The target is a DapH/DapD/GlmU-related protein from Photobacterium kishitanii.

Target sequence: MLPAFPSGSTKLTCVAIKDGDFGQITIGKNSTLQGTSICSYKLVDIGDRVIFGPNVVIMDCSGHAIEKRGTSVELERLKIEPVHIGDDVWIGYGVIILPGVSIGSKSVIGAGSVVTKDIPKGVLAAGNPCVVKRLI

Starting minibinder: QVLVFNLPPEGEVTFNGIRTTWRPIRDPDDPSRILIQVRIVNDDPDDPNYGDEEVVLLPDDDDGVTEDTVELPDGTIFRLRR

A model of the two together, with the target as the first chain:
């Protein structure tokens, strides 16, 4: 059981880039947020009964392209990749979830992990980069 | 639980079956004014109030109103900030 930690306010940000396109955030029933920061350019989709430890960060875009930084072309080359988190997932304190990641249902992500790739359902994963440690 | 949104000109958040969408509109009574239309819809097909809709119009200014609040039917409070 993780101890309760002080946290700031949860902050949900939707970004509109052009032509009325804007980010969407969907959070399922009975999910608990604690100082969680979510930035969505397209879609961050979080299932039911997800428990976030404090200070988790989720983004579906880094906000800059690796190529052509600082140019008008940068906006056209942004890599926006939706994030999906399944039901009954437990995300530990200070976890960072990067664009394009899907976390399968019933998985546990260890505190301080940086999730750069998909995590299958029903596993414990941890680390930077976050890797599967065992089935649970 | 209280959630604080940064309000860009447009956006949509669904939380606990409630879909909240906001966008700028021209004030129908004063075409020179812009308002932020916040549309709140019960989007939970298992809820007896499924499809219920509320529309709230907020001023589009930054002159000292630090937050507006919208209370959802389940008691969740959104704080809307620019």
């Amino acid at each position: 059981m993780l101890p309760a930690f002080p946290s700031g306010s949860t902050k949900l940000t939707c970004v509109a880039i052009k032509d009325g396109d804007f980010g969407q955030i969907t959070i399922g029933k009975n999910s608990t947020l604690q100082g969680t920061s979510i930035c969505s350019y397209k879609l961050v989709d979080i299932g039911d009964r997800v428990i976030f430890g404090p200070n988790v960060v989720i983004m579906d875009c880094s906000g800059h392209a690796i190529e052509k930084r600082g140019t008008s072309v940068e906006l056209e080359r942004l890599k926006i990749e939706p994030v999906h988190i399944g039901d009954d997932v437990w995300i530990g304190y200070g976890v960072i979830i990067l664009p394009g990641v899907s976390i399968g249902s019933k998985s546990v992500i260890g505190a301080g992990s940086v999730v750069t790739k998909d995590i299958p359902k029903g596993v414990l994963a941890a680390g930077n980069p976050c890797v599967v440690k065992r089935l649970i | 639980q209280v959630l604080v949104f940064n309000l860009p000109p447009e956006g949509e958040v669904t939380f606990n079956g409630i879909r909240t969408t906001w966008r700028p509109i021209r004030d129908p009574d004063d075409p020179s004014r812009i308002l932020i239309q916040v549309r709140i819809v019960n989007d939970d097909p298992d809820d007896p109030n499924y499809g219920d809709e509320e529309v709230v119009l907020l001023p589009d200014d930054d002159d000292g109103v630090t937050e507006d609040t919208v209370e959802l039917p389940d008691g969740t409070i959104f704080r809307l900030r620019r």

Every structure and binding outcome here is a computer model's prediction rather than a measurement.

## Candidate 1: Across three strands

With V4N/G11N/W22F, predicted affinity decreases. The edits fall on the binder's first, second and third strands, respectively. Neither this candidate nor the starting design docks convincingly, so contacts cannot explain the drop. The starting design remains the reference, the best design so far and the one that receives the next edits.

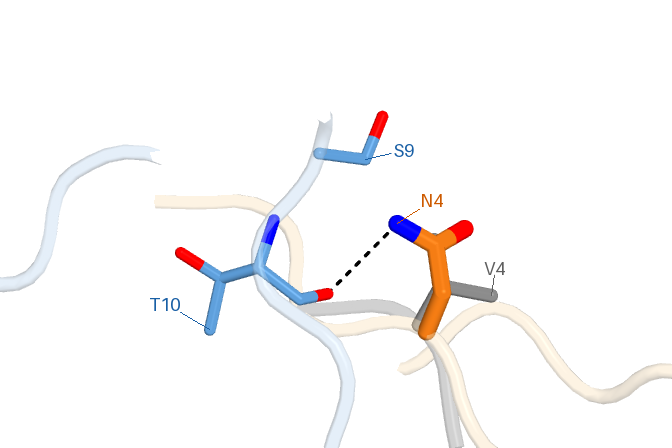
V4N near target S9 and T10, with the old side chain gray, the new one orange and the target residues blue. The close-ups each come from a single predicted structure, whose polar contacts are dashed; the discussion ignores those that don't recur across predictions.

## Candidate 2: Leucine on the second strand

T14L lowers predicted affinity. It trades a small, polar, beta-branched residue for a larger hydrophobic one, but with no reliable placement on the target before or after, the cause is unclear.

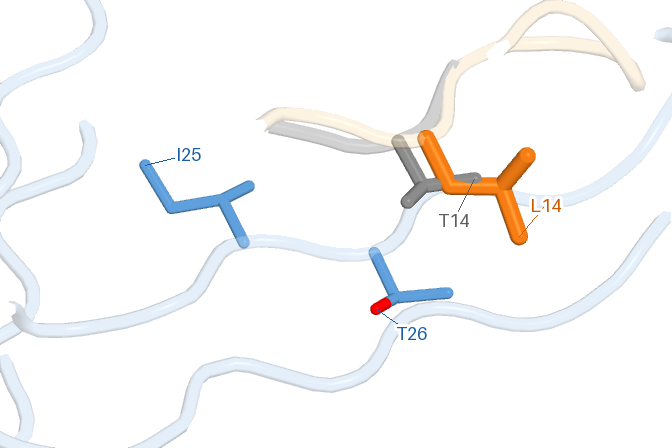
T14L beside target I25 and T26.

## Candidate 3: Histidine in a loop

Predicted affinity is about the same after E10H. Removing this negative charge from the loop between the first two strands leaves the binder's position uncertain, and the reference stands.

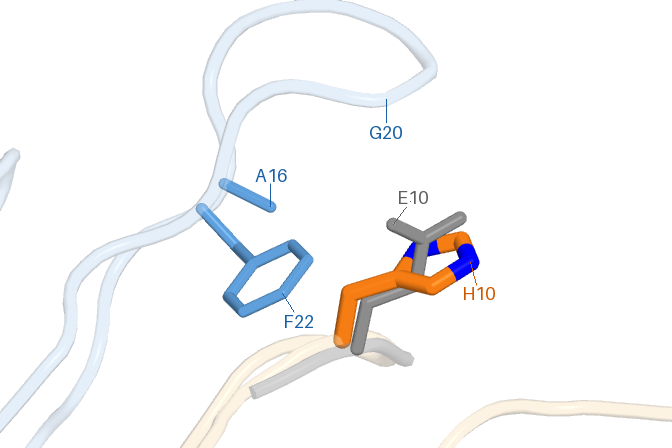
E10H with target A16, G20 and F22.

## Candidate 4: Valine to isoleucine

V4I increases predicted affinity and becomes the reference. The binder now has a defined place on the target, with I4 on its first strand forming backbone hydrogen bonds to target T10 and L12.

Valine has the same backbone groups, so the benefit is probably indirect. A slightly larger hydrophobic side chain may help the strand settle where it can pair with the target.

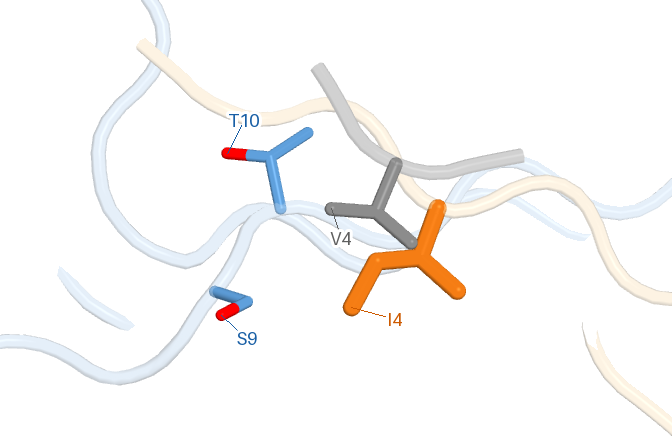
V4I alongside target S9 and T10.

## Candidate 5: Aromatics and a leucine

V2W/I4L/F15Y brings a large decrease in predicted affinity. In the reference, V2 grazes target T10, I4 pairs with the target backbone, and F15 rests against target I27 and L33. The candidate has no dependable docked position. Tryptophan's bulk or tyrosine's hydroxyl among hydrophobic neighbors could be responsible, but the effects cannot be separated.

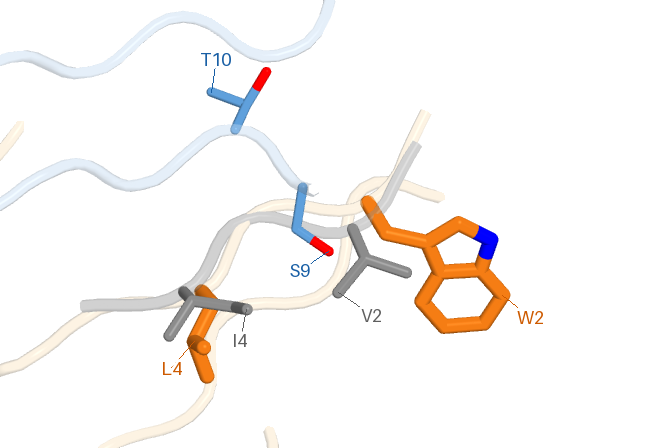
V2W/I4L near target S9 and T10.

## Candidate 6: Proline at position 44

Predicted affinity falls sharply with D44P. The binder's loop residue D44 lies against target K29 and forms a salt bridge with it, and after the edit the binder no longer docks reliably. Proline both removes the charge and restricts the backbone, so the loss may reflect the missing salt bridge, a distorted loop, or both.

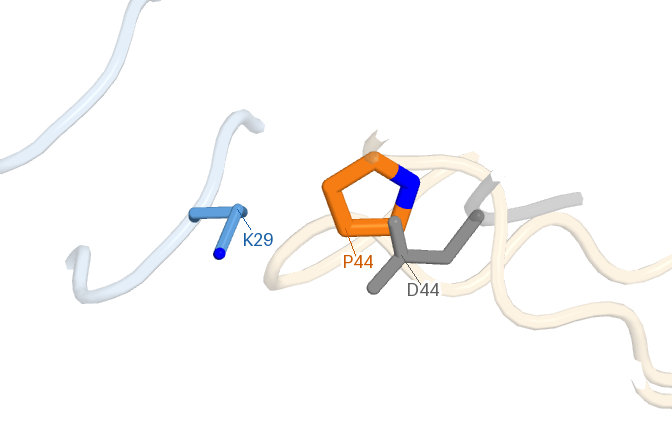
D44P next to target K29.

## Candidate 7: First strand and two loops

For V2I/I4L/E10Q/D46P, predicted affinity decreases steeply. Besides the first-strand contacts of V2 and I4, the reference has E10 against target F22 and D46 in a salt bridge with target K29. No trustworthy arrangement remains afterward. Replacing another acidic partner of K29 with proline echoes D44P, although any of the edits could contribute.

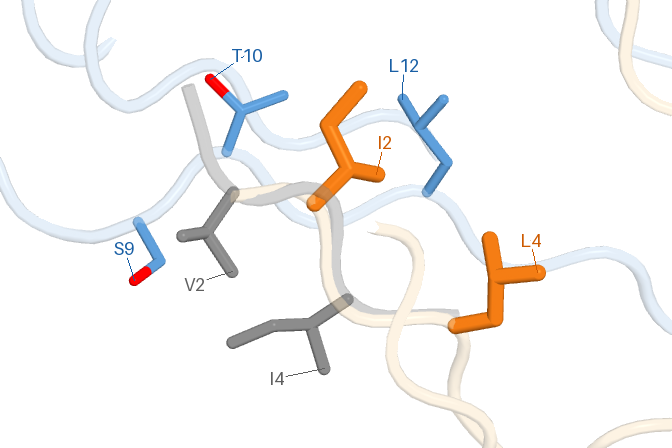
V2I/I4L with target S9, T10 and L12.

## Candidate 8: Lysines in the strands

L7K/E10Q/V13K reduces predicted affinity, and the binder sits differently on the target. K7 brushes target S9 and T10, where L7 had no consistent partner, while Q10 lacks the contact E10 made with target F22.

Binder V13 had nestled against target L12 and I25, whereas K13 makes a backbone hydrogen bond with target L33. A charge plausibly suits that hydrophobic patch poorly, which could encourage the shift.

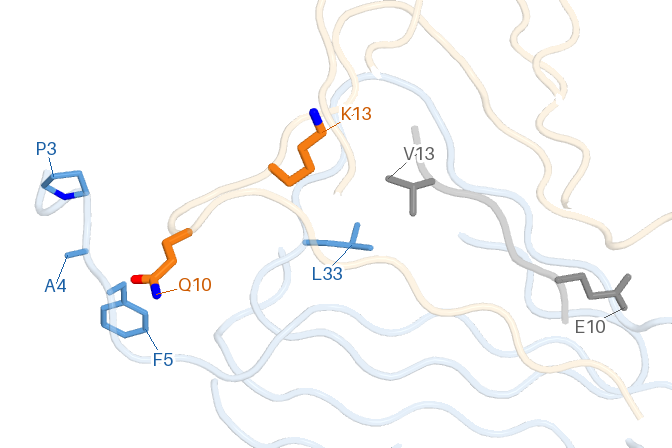
E10Q/V13K with target P3, A4, F5 and L33, the old binder overlaid on the new pose.

## Candidate 9: Arginines and an alanine

A large drop in predicted affinity follows Q1R/E10R/T14A. In the reference, Q1 hydrogen-bonds to the backbone of target L33 and E10 touches target F22. Binder T14 pairs with the backbone of target I25 and I27 while leaning on T26. The candidate cannot be placed with confidence. Alanine may weaken the second strand, since it favors strands less than threonine does, but the arginines may also matter.

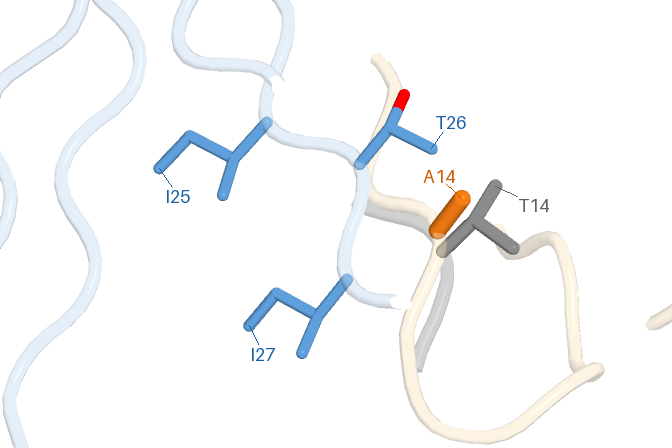
T14A beside target I25, T26 and I27.

## Candidate 10: Four strand positions

With I4N/V13L/T14F/W22L, predicted affinity is much lower. The edits reach both backbone-pairing positions, I4 and T14, as well as V13 against target L12 and I25 and W22 against target C14. Docking becomes uncertain. Three beta-branched residues disappear together, which may make the extended strands harder to maintain.

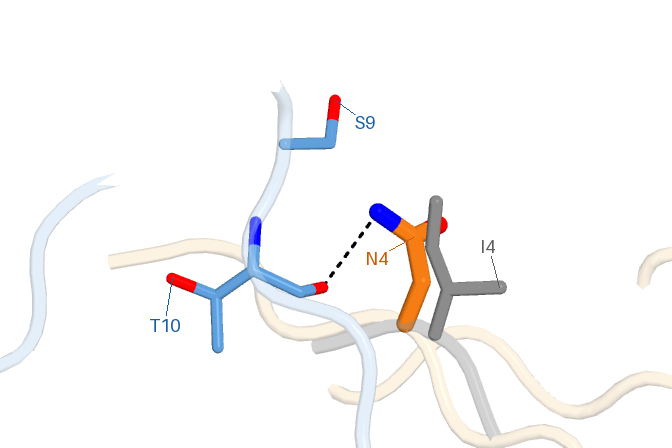
I4N near target S9 and T10.

## Candidate 11: Aspartates and a glycine

N6D/E10G/N49D greatly decreases predicted affinity. Beforehand, binder N6 lies against target K11, E10 meets target F22, and the loop residue N49 has no lasting contact. Afterward there is no clear binding geometry. An aspartate near a lysine might look attractive, but any benefit fails to show in this combination, perhaps because glycine loosens the loop.

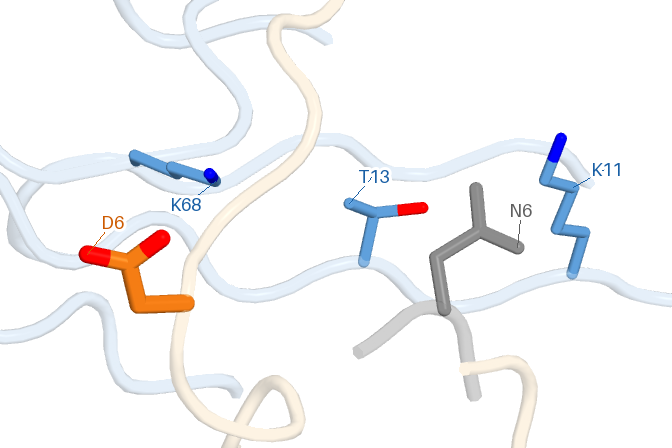
N6D with target K11, T13 and K68, the candidate overlaid on the earlier design's pose.

## Candidate 12: Isoleucines and a phenylalanine

F5I/E12I/T14I/W22F produces a large increase in predicted affinity, and all four edits enter the reference.

On the second strand, E12 had only a backbone hydrogen bond to target I25. I12 keeps it, adds one to target G23, and packs against target F22 and Q24. I14 retains threonine's contacts with target I25, T26 and I27, and I5 rests on target L12 as F5 did. The binder's own F22 gives up tryptophan's contact with target C14.

Elsewhere, binder I4 and P9 gain contacts with target K11 and A16, respectively, while E10 comes close to the like-charged target D19. Binder Q1, N6 and P8 lose their respective contacts with target L33, K11 and V15.

Isoleucine is hydrophobic and favors strands, so it probably suits an interface built on strand pairing. Position 12 gains the most visible contacts, but no edit is tested alone.

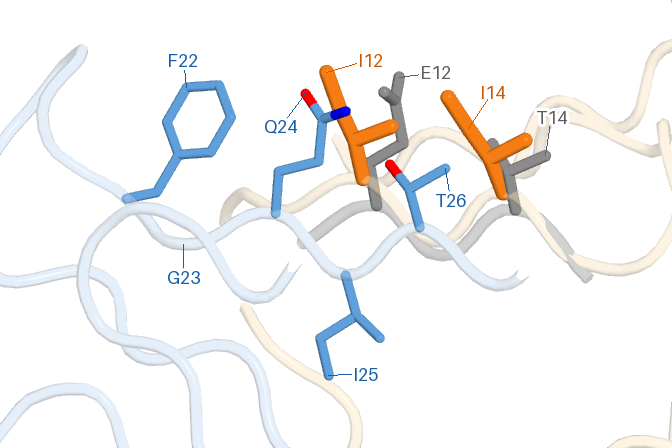
E12I/T14I along target F22, G23, Q24, I25 and T26.

## Candidate 13: Two prolines and a glutamate

Predicted affinity increases with P8L/E10Q/P24V, making this the reference. Where P8 only leaned on target C14, L8 forms backbone hydrogen bonds with C14 and A16 and touches V15. Proline lacks a backbone NH, so replacing it plausibly lets the strand pairing extend.

Q10 stays against target F22, moves its hydrogen bond from the backbone of target G20 to that of D21, and removes the negative charge near D19. Binder position 24 has no stable contact either way. Binder N6 gains a backbone bond to target C14, and T21 and R23 reach target F22, while P9 loses its packing on target A16. The credit belongs to the set, especially as E10Q also appeared in two weaker candidates.

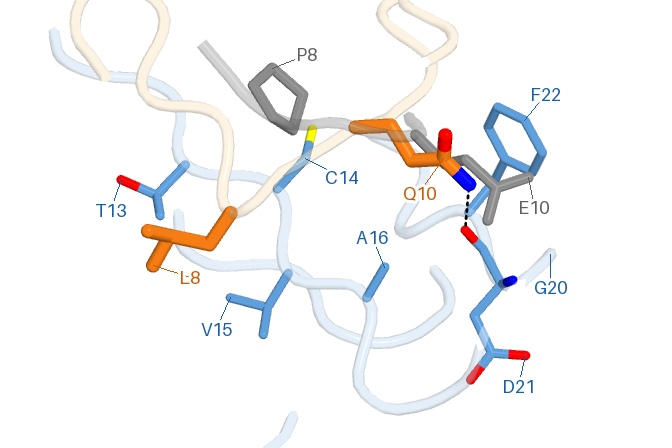
P8L/E10Q with target T13 through A16 and G20 through F22.

## Candidate 14: Histidine on the third strand

R23H leaves predicted affinity essentially unchanged and is not kept. Histidine lies against target F22 as arginine does, suggesting that this contact does not depend on arginine's length or full positive charge.

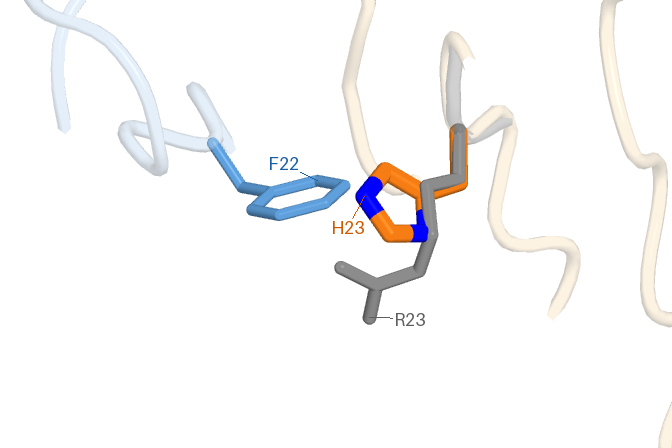
R23H beside target F22.

## Candidate 15: Three strands and a loop

Under L8M/P9D/F15L/R19L, predicted affinity decreases substantially. M8 still touches target V15 but lacks leucine's backbone bonds to C14 and A16. D9 skims target A16 as P9 did, L15 keeps the contact with target I27, and L19 loses arginine's faint contact with target Q24.

Packing also disappears between binder T21 and R23 and target F22, and between binder D44 and target K29. The interface seems to loosen broadly, with no single edit clearly responsible.

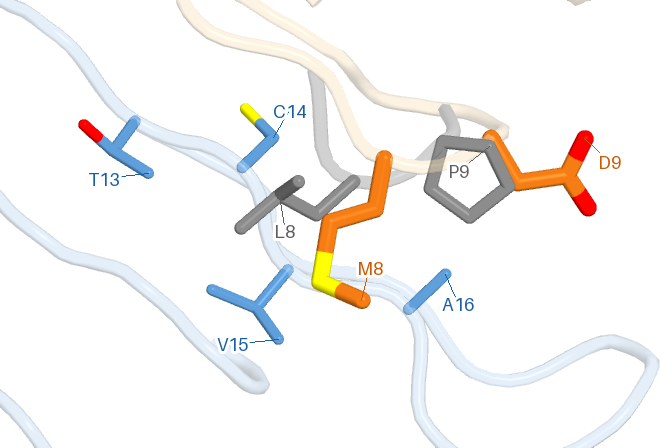
L8M/P9D along target T13, C14, V15 and A16.

## Candidate 16: Along the first strand

Predicted affinity holds roughly steady with I4L/N6Y/L7A, so the reference stays. L4 and Y6 preserve the backbone pairing with target T10, L12 and C14 and the packing on S9, K11 and T13. A7 sits against target C14, which L7 only grazed.

Binder L8 loses its contacts with target C14, V15 and A16. In possible compensation, binder P9 packs against target A16, Q10 bonds to the backbone of target G20, and R23 forms a salt bridge with target D19. Leucine is tolerated at position 4 here, which cautions against blaming I4L for candidates 5 and 7.

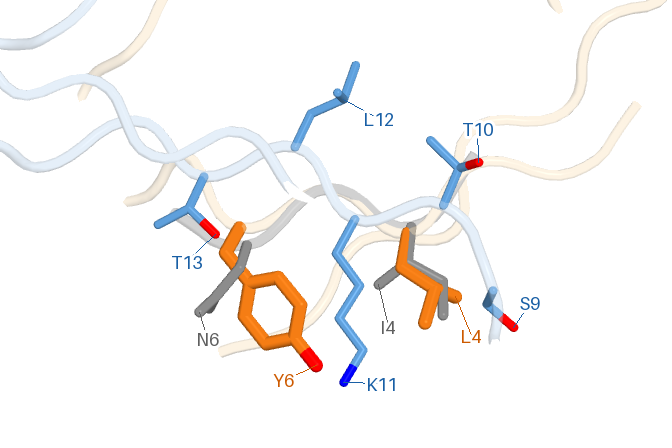
I4L/N6Y beside target S9 through T13.

## Candidate 17: Aspartate to glutamate

D46E makes little difference to predicted affinity and is not carried forward. In the current reference, binder D46 scarcely reaches target K29, and the longer glutamate forms a salt bridge with it. That may add little because binder D44 already pairs with this lysine in the reference.

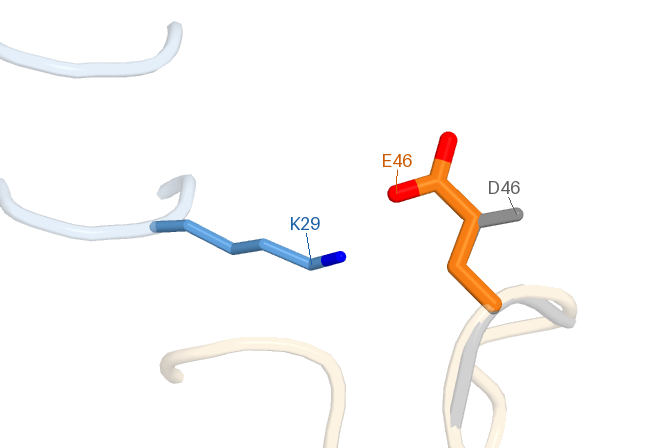
D46E next to target K29.

## Candidate 18: Proline at position 23

R23P sharply decreases predicted affinity. Binder R23 rests on target F22, but with proline there the binder has no reliable placement. Since histidine is tolerated, the likelier cause is the backbone: proline may disrupt the third strand and the sheet that presents the interface.

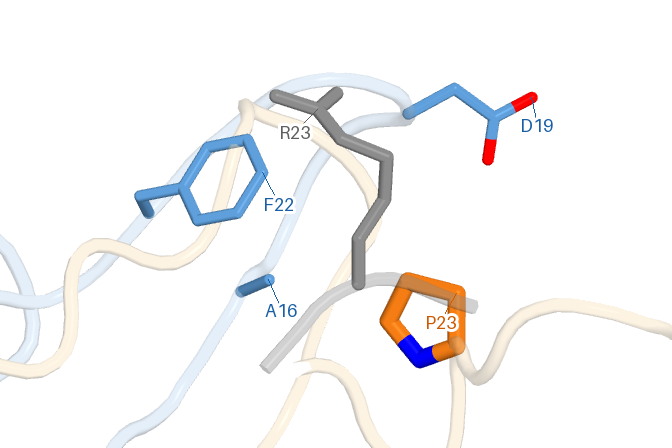
R23P with target A16, D19 and F22, the candidate overlaid on the earlier design's pose.

## The resulting design

Candidate 13 is the best overall, with far higher predicted affinity than the starting design and a confidently modelled interface. It carries V4I/F5I/P8L/E10Q/E12I/T14I/W22F/P24V.

Final sequence: QVLIINLLPQGIVIFNGIRTTFRVIRDPDDPSRILIQVRIVNDDPDDPNYGDEEVVLLPDDDDGVTEDTVELPDGTIFRLRR

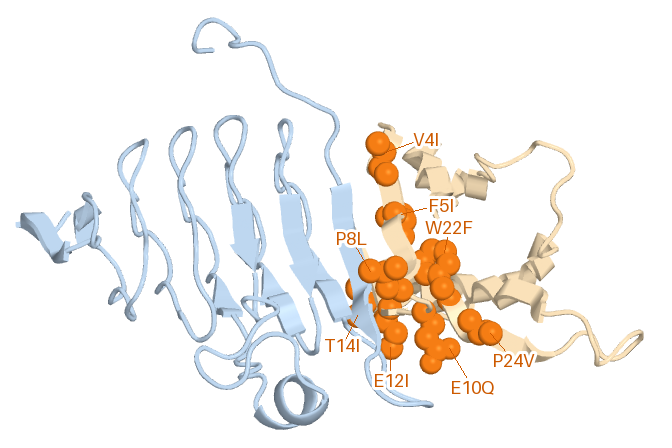
The whole final complex, with the target pale blue, the binder pale orange and side chains that differ from the start as orange spheres.

## What this target wants

The predictions favor a binder that pairs its backbone with two stretches of the target. Binder positions 4, 6 and 8 bond along target T10 to A16, while positions 12, 14 and 16 bond along target G23 to I27.

Mostly hydrophobic side chains support this pairing. Isoleucine is favored over valine at binder position 4, the only gain traced to a single edit. Isoleucines at 5, 12 and 14 and leucine at 8 are favored as parts of combinations. Binder L3 and F15 add packing on target T10 and I27, respectively, and position 6 can hold asparagine or, in one combination, tyrosine.

Target F22 gathers binder Q10, I12, T21 and R23. A neutral polar residue at 10 appears to suit the nearby target D19, and either arginine or histidine serves at 23. At target K29, the predictions favor keeping binder D44, while an extra salt bridge from 46 brings no clear gain.

The clearest things to avoid are prolines at binder positions 23 and 44. More tentatively, the predictions disfavor asparagine at 4, lysine at 13, and residues without beta branching at 14.